Shaping an antibody against a HEPN domain protein

The target is a HEPN domain-containing protein from Desulfovibrionaceae, and the binder is an antibody Fv made of VH and VL chains.

Target sequence: MNTVPALLVKAADSLRAARLLASEGHFDFAMSRAYFIMHYVAEAFLLTQKLDVHDPEGVVDAFGQRFAYTSVLPPVFHRWLVEAEGLRNKADFETDTGLTPEIVAEQIDRARAFMHLAREELSEATK

Starting design: VH: QVQLVQSGAEVKKPGASVKVSCKAFGYTFTVGNIHWVRQAPGQGLEWVGWIFPYVGETNYAQKFQGRVTMTRDTSISTAYMELSRLRSDDTAVYYCARMRGLRRRLDIWGQGTMVTVSS VL: DIQMTQSPSSVSASVGDRVTIACRASESISNKLNWYQQRPGKAPQLLIYAASSLQSGVPSRFSGSGSGTDFTLTINSLQPEDFATYYCQQVQGLPLTFGGGTKLEIK

Structure prediction before any mutation:
Amino acid sequence: MNTVPALLVKAADSLRAARLLASEGHFDFAMSRAYFIMHYVAEAFLLTQKLDVHDPEGVVDAFGQRFAYTSVLPPVFHRWLVEAEGLRNKADFETDTGLTPEIVAEQIDRARAFMHLAREELSEATK
Amino acid sequence: QVQLVQSGAEVKKPGASVKVSCKAFGYTFTVGNIHWVRQAPGQGLEWVGWIFPYVGETNYAQKFQGRVTMTRDTSISTAYMELSRLRSDDTAVYYCARMRGLRRRLDIWGQGTMVTVSS
Amino acid sequence: DIQMTQSPSSVSASVGDRVTIACRASESISNKLNWYQQRPGKAPQLLIYAASSLQSGVPSRFSGSGSGTDFTLTINSLQPEDFATYYCQQVQGLPLTFGGGTKLEIK
Repeated sequence: MNTVPALLVKAADSLRAARLLASEGHFDFAMSRAYFIMHYVAEAFLLTQKLDVHDPEGVVDAFGQRFAYTSVLPPVFHRWLVEAEGLRNKADFETDTGLTPEIVAEQIDRARAFMHLAREELSEATK
Repeated sequence: QVQLVQSGAEVKKPGASVKVSCKAFGYTFTVGNIHWVRQAPGQGLEWVGWIFPYVGETNYAQKFQGRVTMTRDTSISTAYMELSRLRSDDTAVYYCARMRGLRRRLDIWGQGTMVTVSS
Repeated sequence: DIQMTQSPSSVSASVGDRVTIACRASESISNKLNWYQQRPGKAPQLLIYAASSLQSGVPSRFSGSGSGTDFTLTINSLQPEDFATYYCQQVQGLPLTFGGGTKLEIK
């Protein structure tokens, strides 16, 4: 059962996994987890709109339409989500990705910022 | 307690610039946007723009594009609005106010900063 | 831009009266309409959000209604502290826009 709290717990677990993978030099794997932090955060926002979307392309597009293009949330988060999804594709499907520790650290920091937004926007029961 | 506290009144000549500050107390400054709204004497409220303090992204009303700059310093929980090439019709009280995106309301307002532009 | 038209521009009333203020949007804004109260020399304060929801701490004599393009703020049994200027605001789209205000004066 998908709920906002459960998705945010899964985002937090993915952050811990991404940091561990990066600390061990597994930058492609860390990048994939960094995207999914943002993915679960985006899903949490979409649940407030009663949208049940789970695939990366669908989540990225729906998040853009409902929150970014209207500036309900800062549009930068959609741009970051789009970029992270592209980097995740490289990380998952190419053998020579060029992903550096610096690139992955930036993506993890962006994912953490997106989690911060979600915790502050979604934490109160009486919205 | 949650509040926004703004810098003091300013008197400026036409062509000058003014920078108004807005310091947050009692809440996490990086949550939500800081909006700037002005009110000319005896007039209604006019939206100027917003800044998202966590990353510094901004959005300005078209009327102010090219003349307004919104910035922040997260280490002191303070937002700034700078308006350049001031004209007499920029004379107004300038308010900062907070809006969280999903909450879609200006729930906390600063006390306002009077900016007077006169020769 | 979404234009907000507020009426009347002013109203005179006595303590205990019921007052209704209207706000019309130039296009549908669903329920994305807020009401603010501004006392002389003070910053605006949020009263109503999402057309009809009372902000915490706002007396129950205030109520809002409407959806789409036509909205009302109602004040039942006016109190002395209610004499102020009232503004509606749409939050459907940028730029955010306010109604012209309704000044509520003591009769």

Numbering runs sequentially along each chain shown. Antibody residues are marked VH or VL, and unmarked residues belong to the target. All structures and outcomes here are computed, with a predicted interface score, rather than an experiment, deciding each ranking.

The starting design sits on a largely helical surface, mostly through VH. In CDR-H1, VH T30 hydrogen-bonds to H116 and VH V31 rests against E120. In CDR-H2, VH W50, F52, Y54 and V55 cover a patch that includes target P74, P75, F77, W80 and A113, while VH E57 pairs with R79. CDR-H3 sets VH L102 against F45 and F67, and VL L94 meets S71.

1. The change VH R103->T ranks far lower than the start. The arginine only grazes target E121 and E124, yet with threonine the antibody cannot be placed reliably. A positive charge near those glutamates may matter more than such light contact suggests.

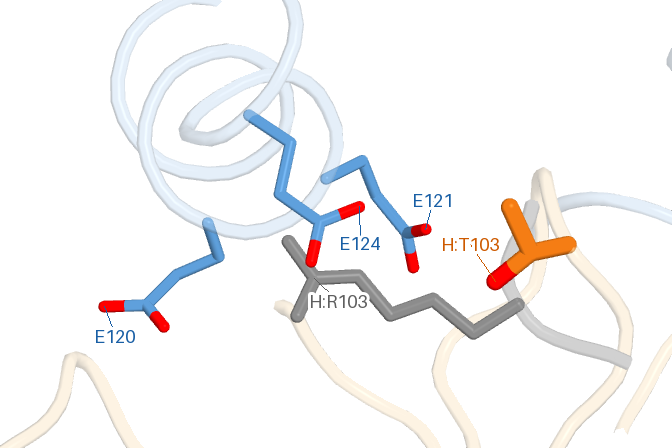
VH R103->T near target E120, E121 and E124, with the old side chain in gray, the new one in orange and target residues in blue. Each close-up shows one of several predicted models, with close polar atoms joined by dashes; the text follows the consensus of the predictions, so the two can differ.

2. Combining VH Y54->L with VH R103->L gives a candidate far inferior to the start by the score. The tyrosine hydrogen-bonds to R112 and lies against A113 and H116, whereas the new complex is too uncertain to read. Both a hydrogen-bonding ring and a charge are removed, so the loss cannot be assigned to either.

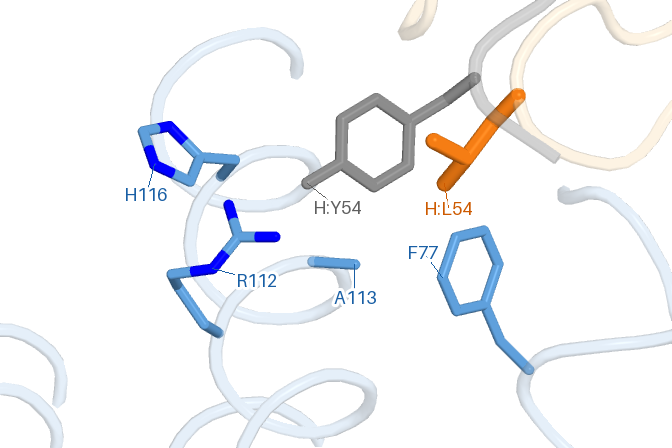
VH Y54->L beside target F77, R112, A113 and H116.

3. With VH R104->V, the design again ranks far lower. This CDR-H3 arginine just brushes the target loop at S71 and V72, and the valine version has no dependable binding geometry. Those faint contacts do not explain so large a drop.

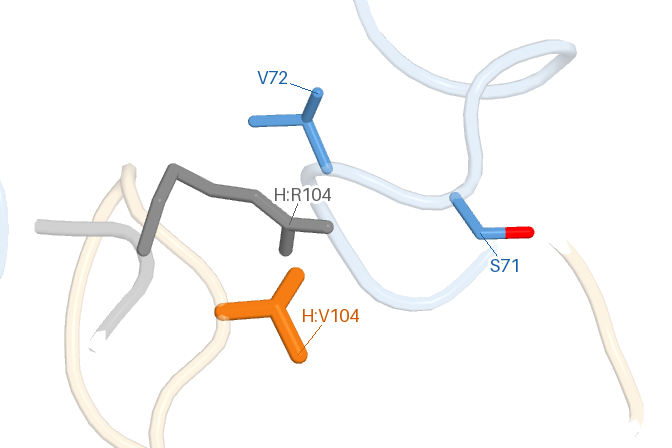
VH R104->V next to target S71 and V72.

4. VH E57->T is far inferior to the start by the score. The glutamate lies along P74, P75 and V76, hydrogen-bonds to the V76 backbone and forms a salt bridge with R79. Short, neutral threonine probably cannot replace those polar links, and the prediction settles on no clear arrangement.

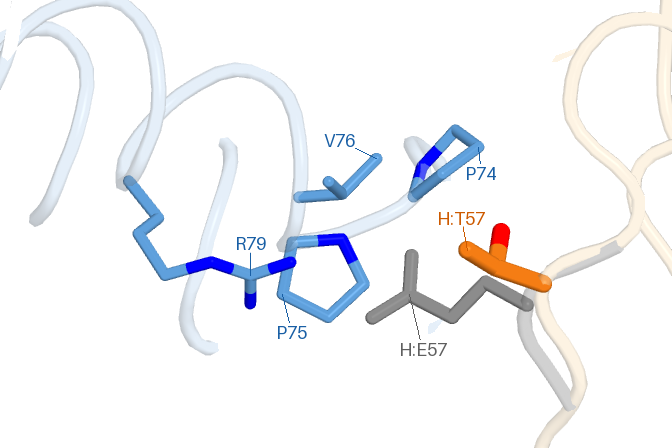
VH E57->T with target P74, P75, V76 and R79.

5. Next comes VH T30->R, which ranks far lower. Threonine hydrogen-bonds to target H116, while arginine leaves the antibody's placement uncertain. A long, positive side chain may fit poorly so near H116 and R112.

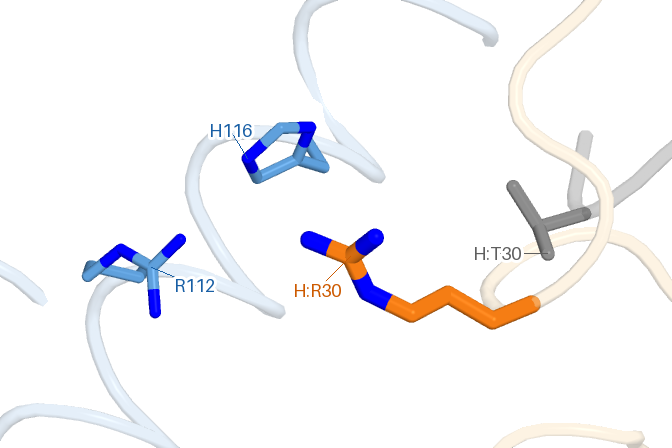
VH T30->R near target R112 and H116.

6. One position along, VH V31->S ranks far higher than the start and becomes the current lead. Both valine and serine rest against E120, so the contacts alone do not account for the gain. Plausibly, a small polar group is a better neighbor for that glutamate than a branched hydrophobic one.

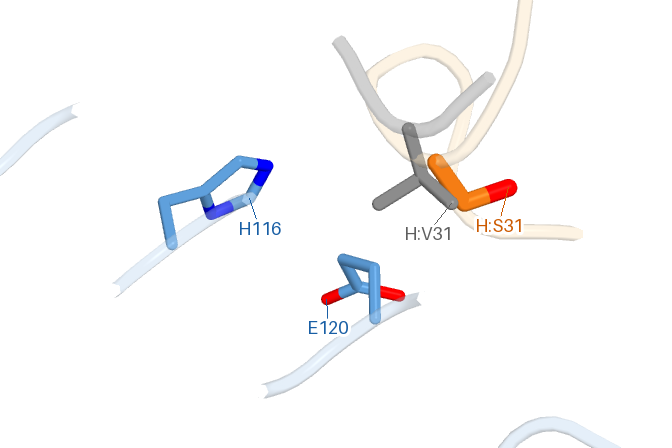
VH V31->S beside target H116 and E120.

7. Made alone on the current lead, VH Y54->L is far inferior by the score. Tyrosine here touches A113 and H116, but leucine keeps only A113, and the backbone hydrogen bond from VH T30 to H116 also disappears. In this setting the ring seems to help hold both loops against the helix.

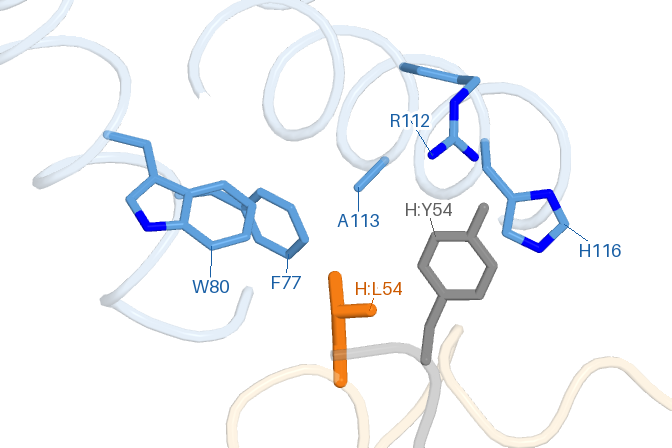
VH Y54->L among target F77, W80, R112, A113 and H116.

8. A candidate carrying VH N33->F and VH F52->H ranks higher, and both changes join the current lead. Where asparagine hardly reaches P74, the new phenylalanine spreads across V72, L73 and P74. The histidine keeps P74 but gives up its predecessor's contacts with F77 and L117. Nearby, VH Y54 picks up F77, VH V55 gains P74, VH W50 trades P74 for S71, and VH T30 loses its hydrogen bonds to H116. Better hydrophobic coverage of the target loop may outweigh the losses, though neither change is tested alone.

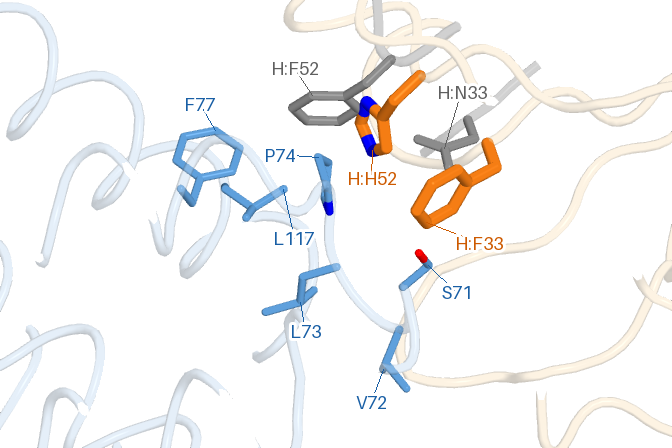
VH N33->F and VH F52->H with target S71 through P74, F77 and L117.

9. VH Y54->L returns on this background, proves superior by the score and is carried forward. Tyrosine contacts F77, A113 and H116, while leucine contacts F77, H116 and L117. VH T30 regains a hydrogen bond to H116, VH T28 meets E120 and VH V55 meets W80, although VH V55 and VH E57 lose P74. The same change ranks far lower in candidate 7, so its neighbors matter. One reading is that the smaller VH H52 leaves room for leucine to reach L117.

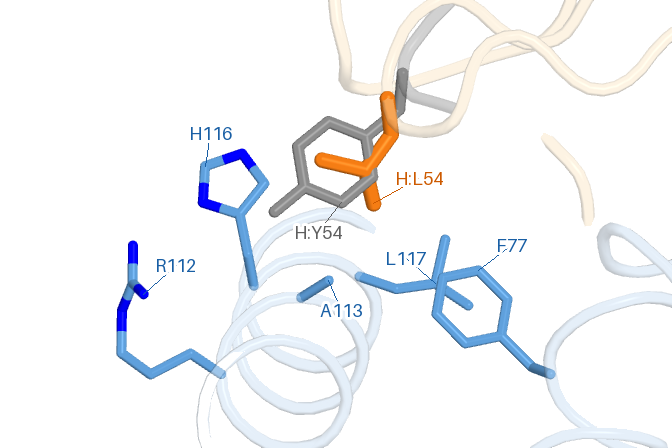
VH Y54->L alongside target F77, R112, A113, H116 and L117.

10. The VH R103->V candidate ranks lower than the current lead. Arginine now only skims K127, and valine makes no consistent contact. VH R104 gains a hydrogen bond to the T70 backbone, but the backbone of VH L102 loses its bond to E121, suggesting that CDR-H3 sits less well.

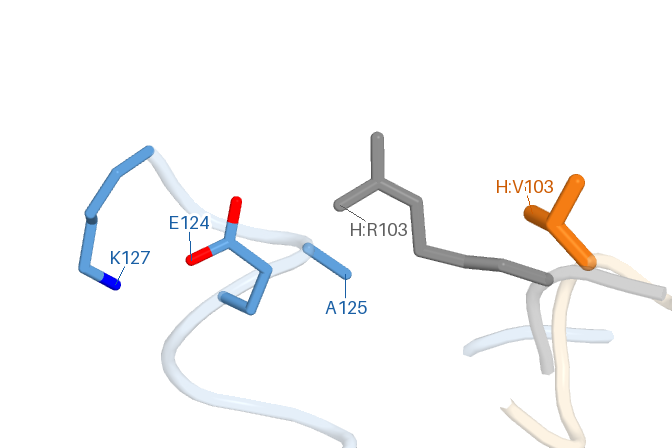
VH R103->V near target E124, A125 and K127.

11. After VH L102->A, the design is far inferior by the score. Leucine nestles against F45, F67 and E121, with a backbone hydrogen bond to E121. Alanine manages only glancing contact with V72 and E121, presumably because its methyl group is too short to reach the two aromatic rings.

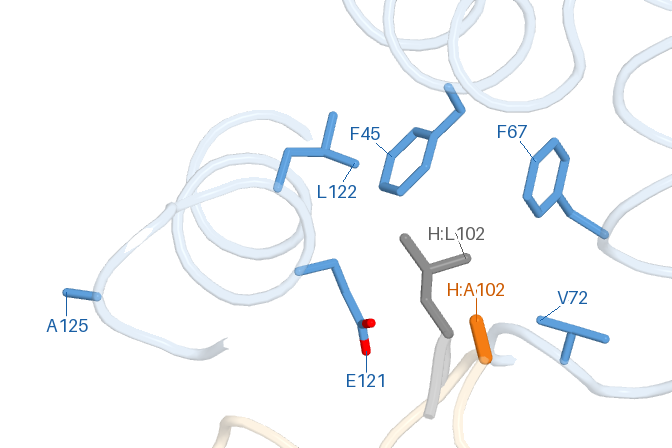
VH L102->A among target F45, F67, V72, E121, L122 and A125.

12. Together, VH W50->Y and VH R104->H rank lower than the current lead. Tryptophan lies against P75, whereas tyrosine touches and hydrogen-bonds to S71. Histidine keeps the arginine's contact with V72, and VH E57 regains P74. The cost could come from uncovering P75, from losing a dependable positive charge, or from both.

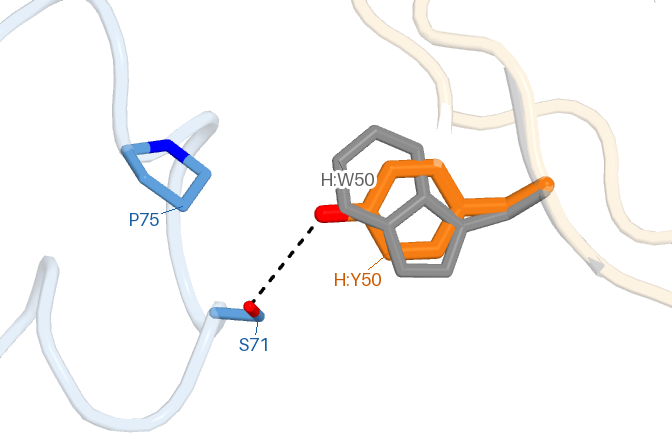
VH W50->Y beside target S71 and P75.

13. Pairing VH E57->L with VH R103->G is far inferior by the score. Leucine touches P74 and P75 but lacks the glutamate's hydrogen bond to V76 and salt bridge with R79. Glycine loses the arginine's slight contact with K127. Other changes at each position rank lower on their own, so both may contribute.

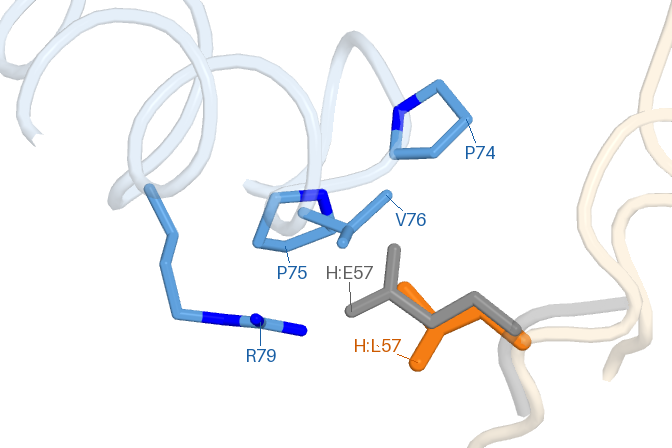
VH E57->L with target P74, P75, V76 and R79.

14. VH R103->K comes out about level, and the current lead keeps its arginine. Lysine brushes T126 and K127, much as arginine brushes K127, and VH E57 picks up P74. Set beside threonine and valine, this suggests that length, positive charge or both matter here.

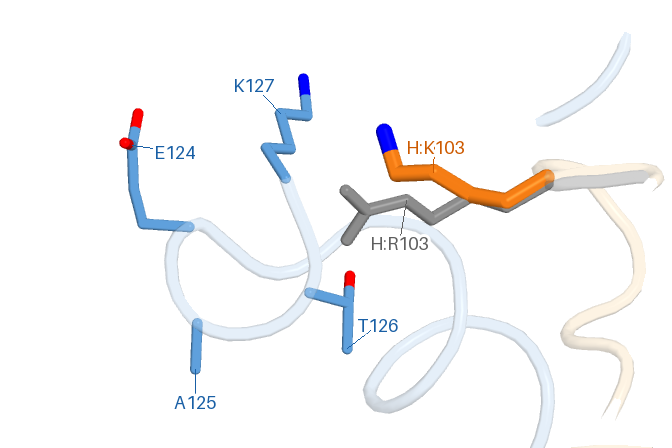
VH R103->K near target E124, A125, T126 and K127.

The best design overall is candidate 9, which carries VH V31->S, VH N33->F, VH F52->H and VH Y54->L. It ranks far higher than the start, and its interface is predicted with confidence.

Final design: VH: QVQLVQSGAEVKKPGASVKVSCKAFGYTFTSGFIHWVRQAPGQGLEWVGWIHPLVGETNYAQKFQGRVTMTRDTSISTAYMELSRLRSDDTAVYYCARMRGLRRRLDIWGQGTMVTVSS VL: DIQMTQSPSSVSASVGDRVTIACRASESISNKLNWYQQRPGKAPQLLIYAASSLQSGVPSRFSGSGSGTDFTLTINSLQPEDFATYYCQQVQGLPLTFGGGTKLEIK

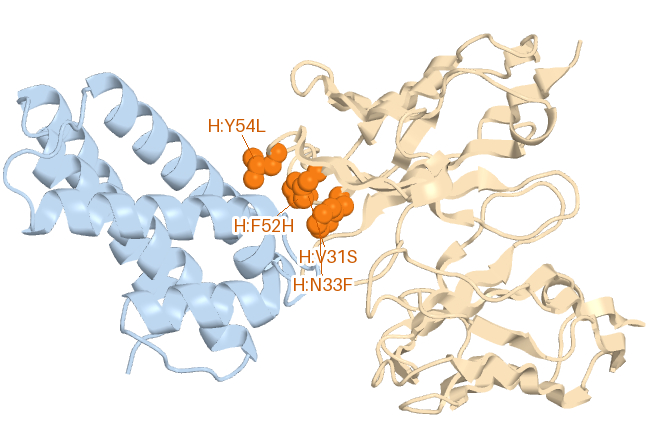
The whole final complex, with the target in pale blue, the antibody in pale orange and side chains that differ from the start as orange spheres.

Against this target, the predictions favor hydrophobic coverage framed by a few polar links. They call for a substantial nonpolar side chain like VH L102 against F45 and F67, with the CDR-H3 backbone hydrogen-bonded to E121, and for VH E57 to engage R79 and the V76 backbone. Small polar residues suit CDR-H1, with VH T30 at H116 and VH S31 at E120. The best design covers the stretch from V72 to P75 with the rings of VH F33, VH W50 and VH H52. VH L54, against F77 and L117, is favored only once VH F33 and VH H52 are present.

The predictions argue against shrinking VH L102, removing the charge of VH E57, or putting arginine in place of VH T30. They also favor keeping VH R104, and arginine or lysine at VH position 103, even though both positions make little direct contact.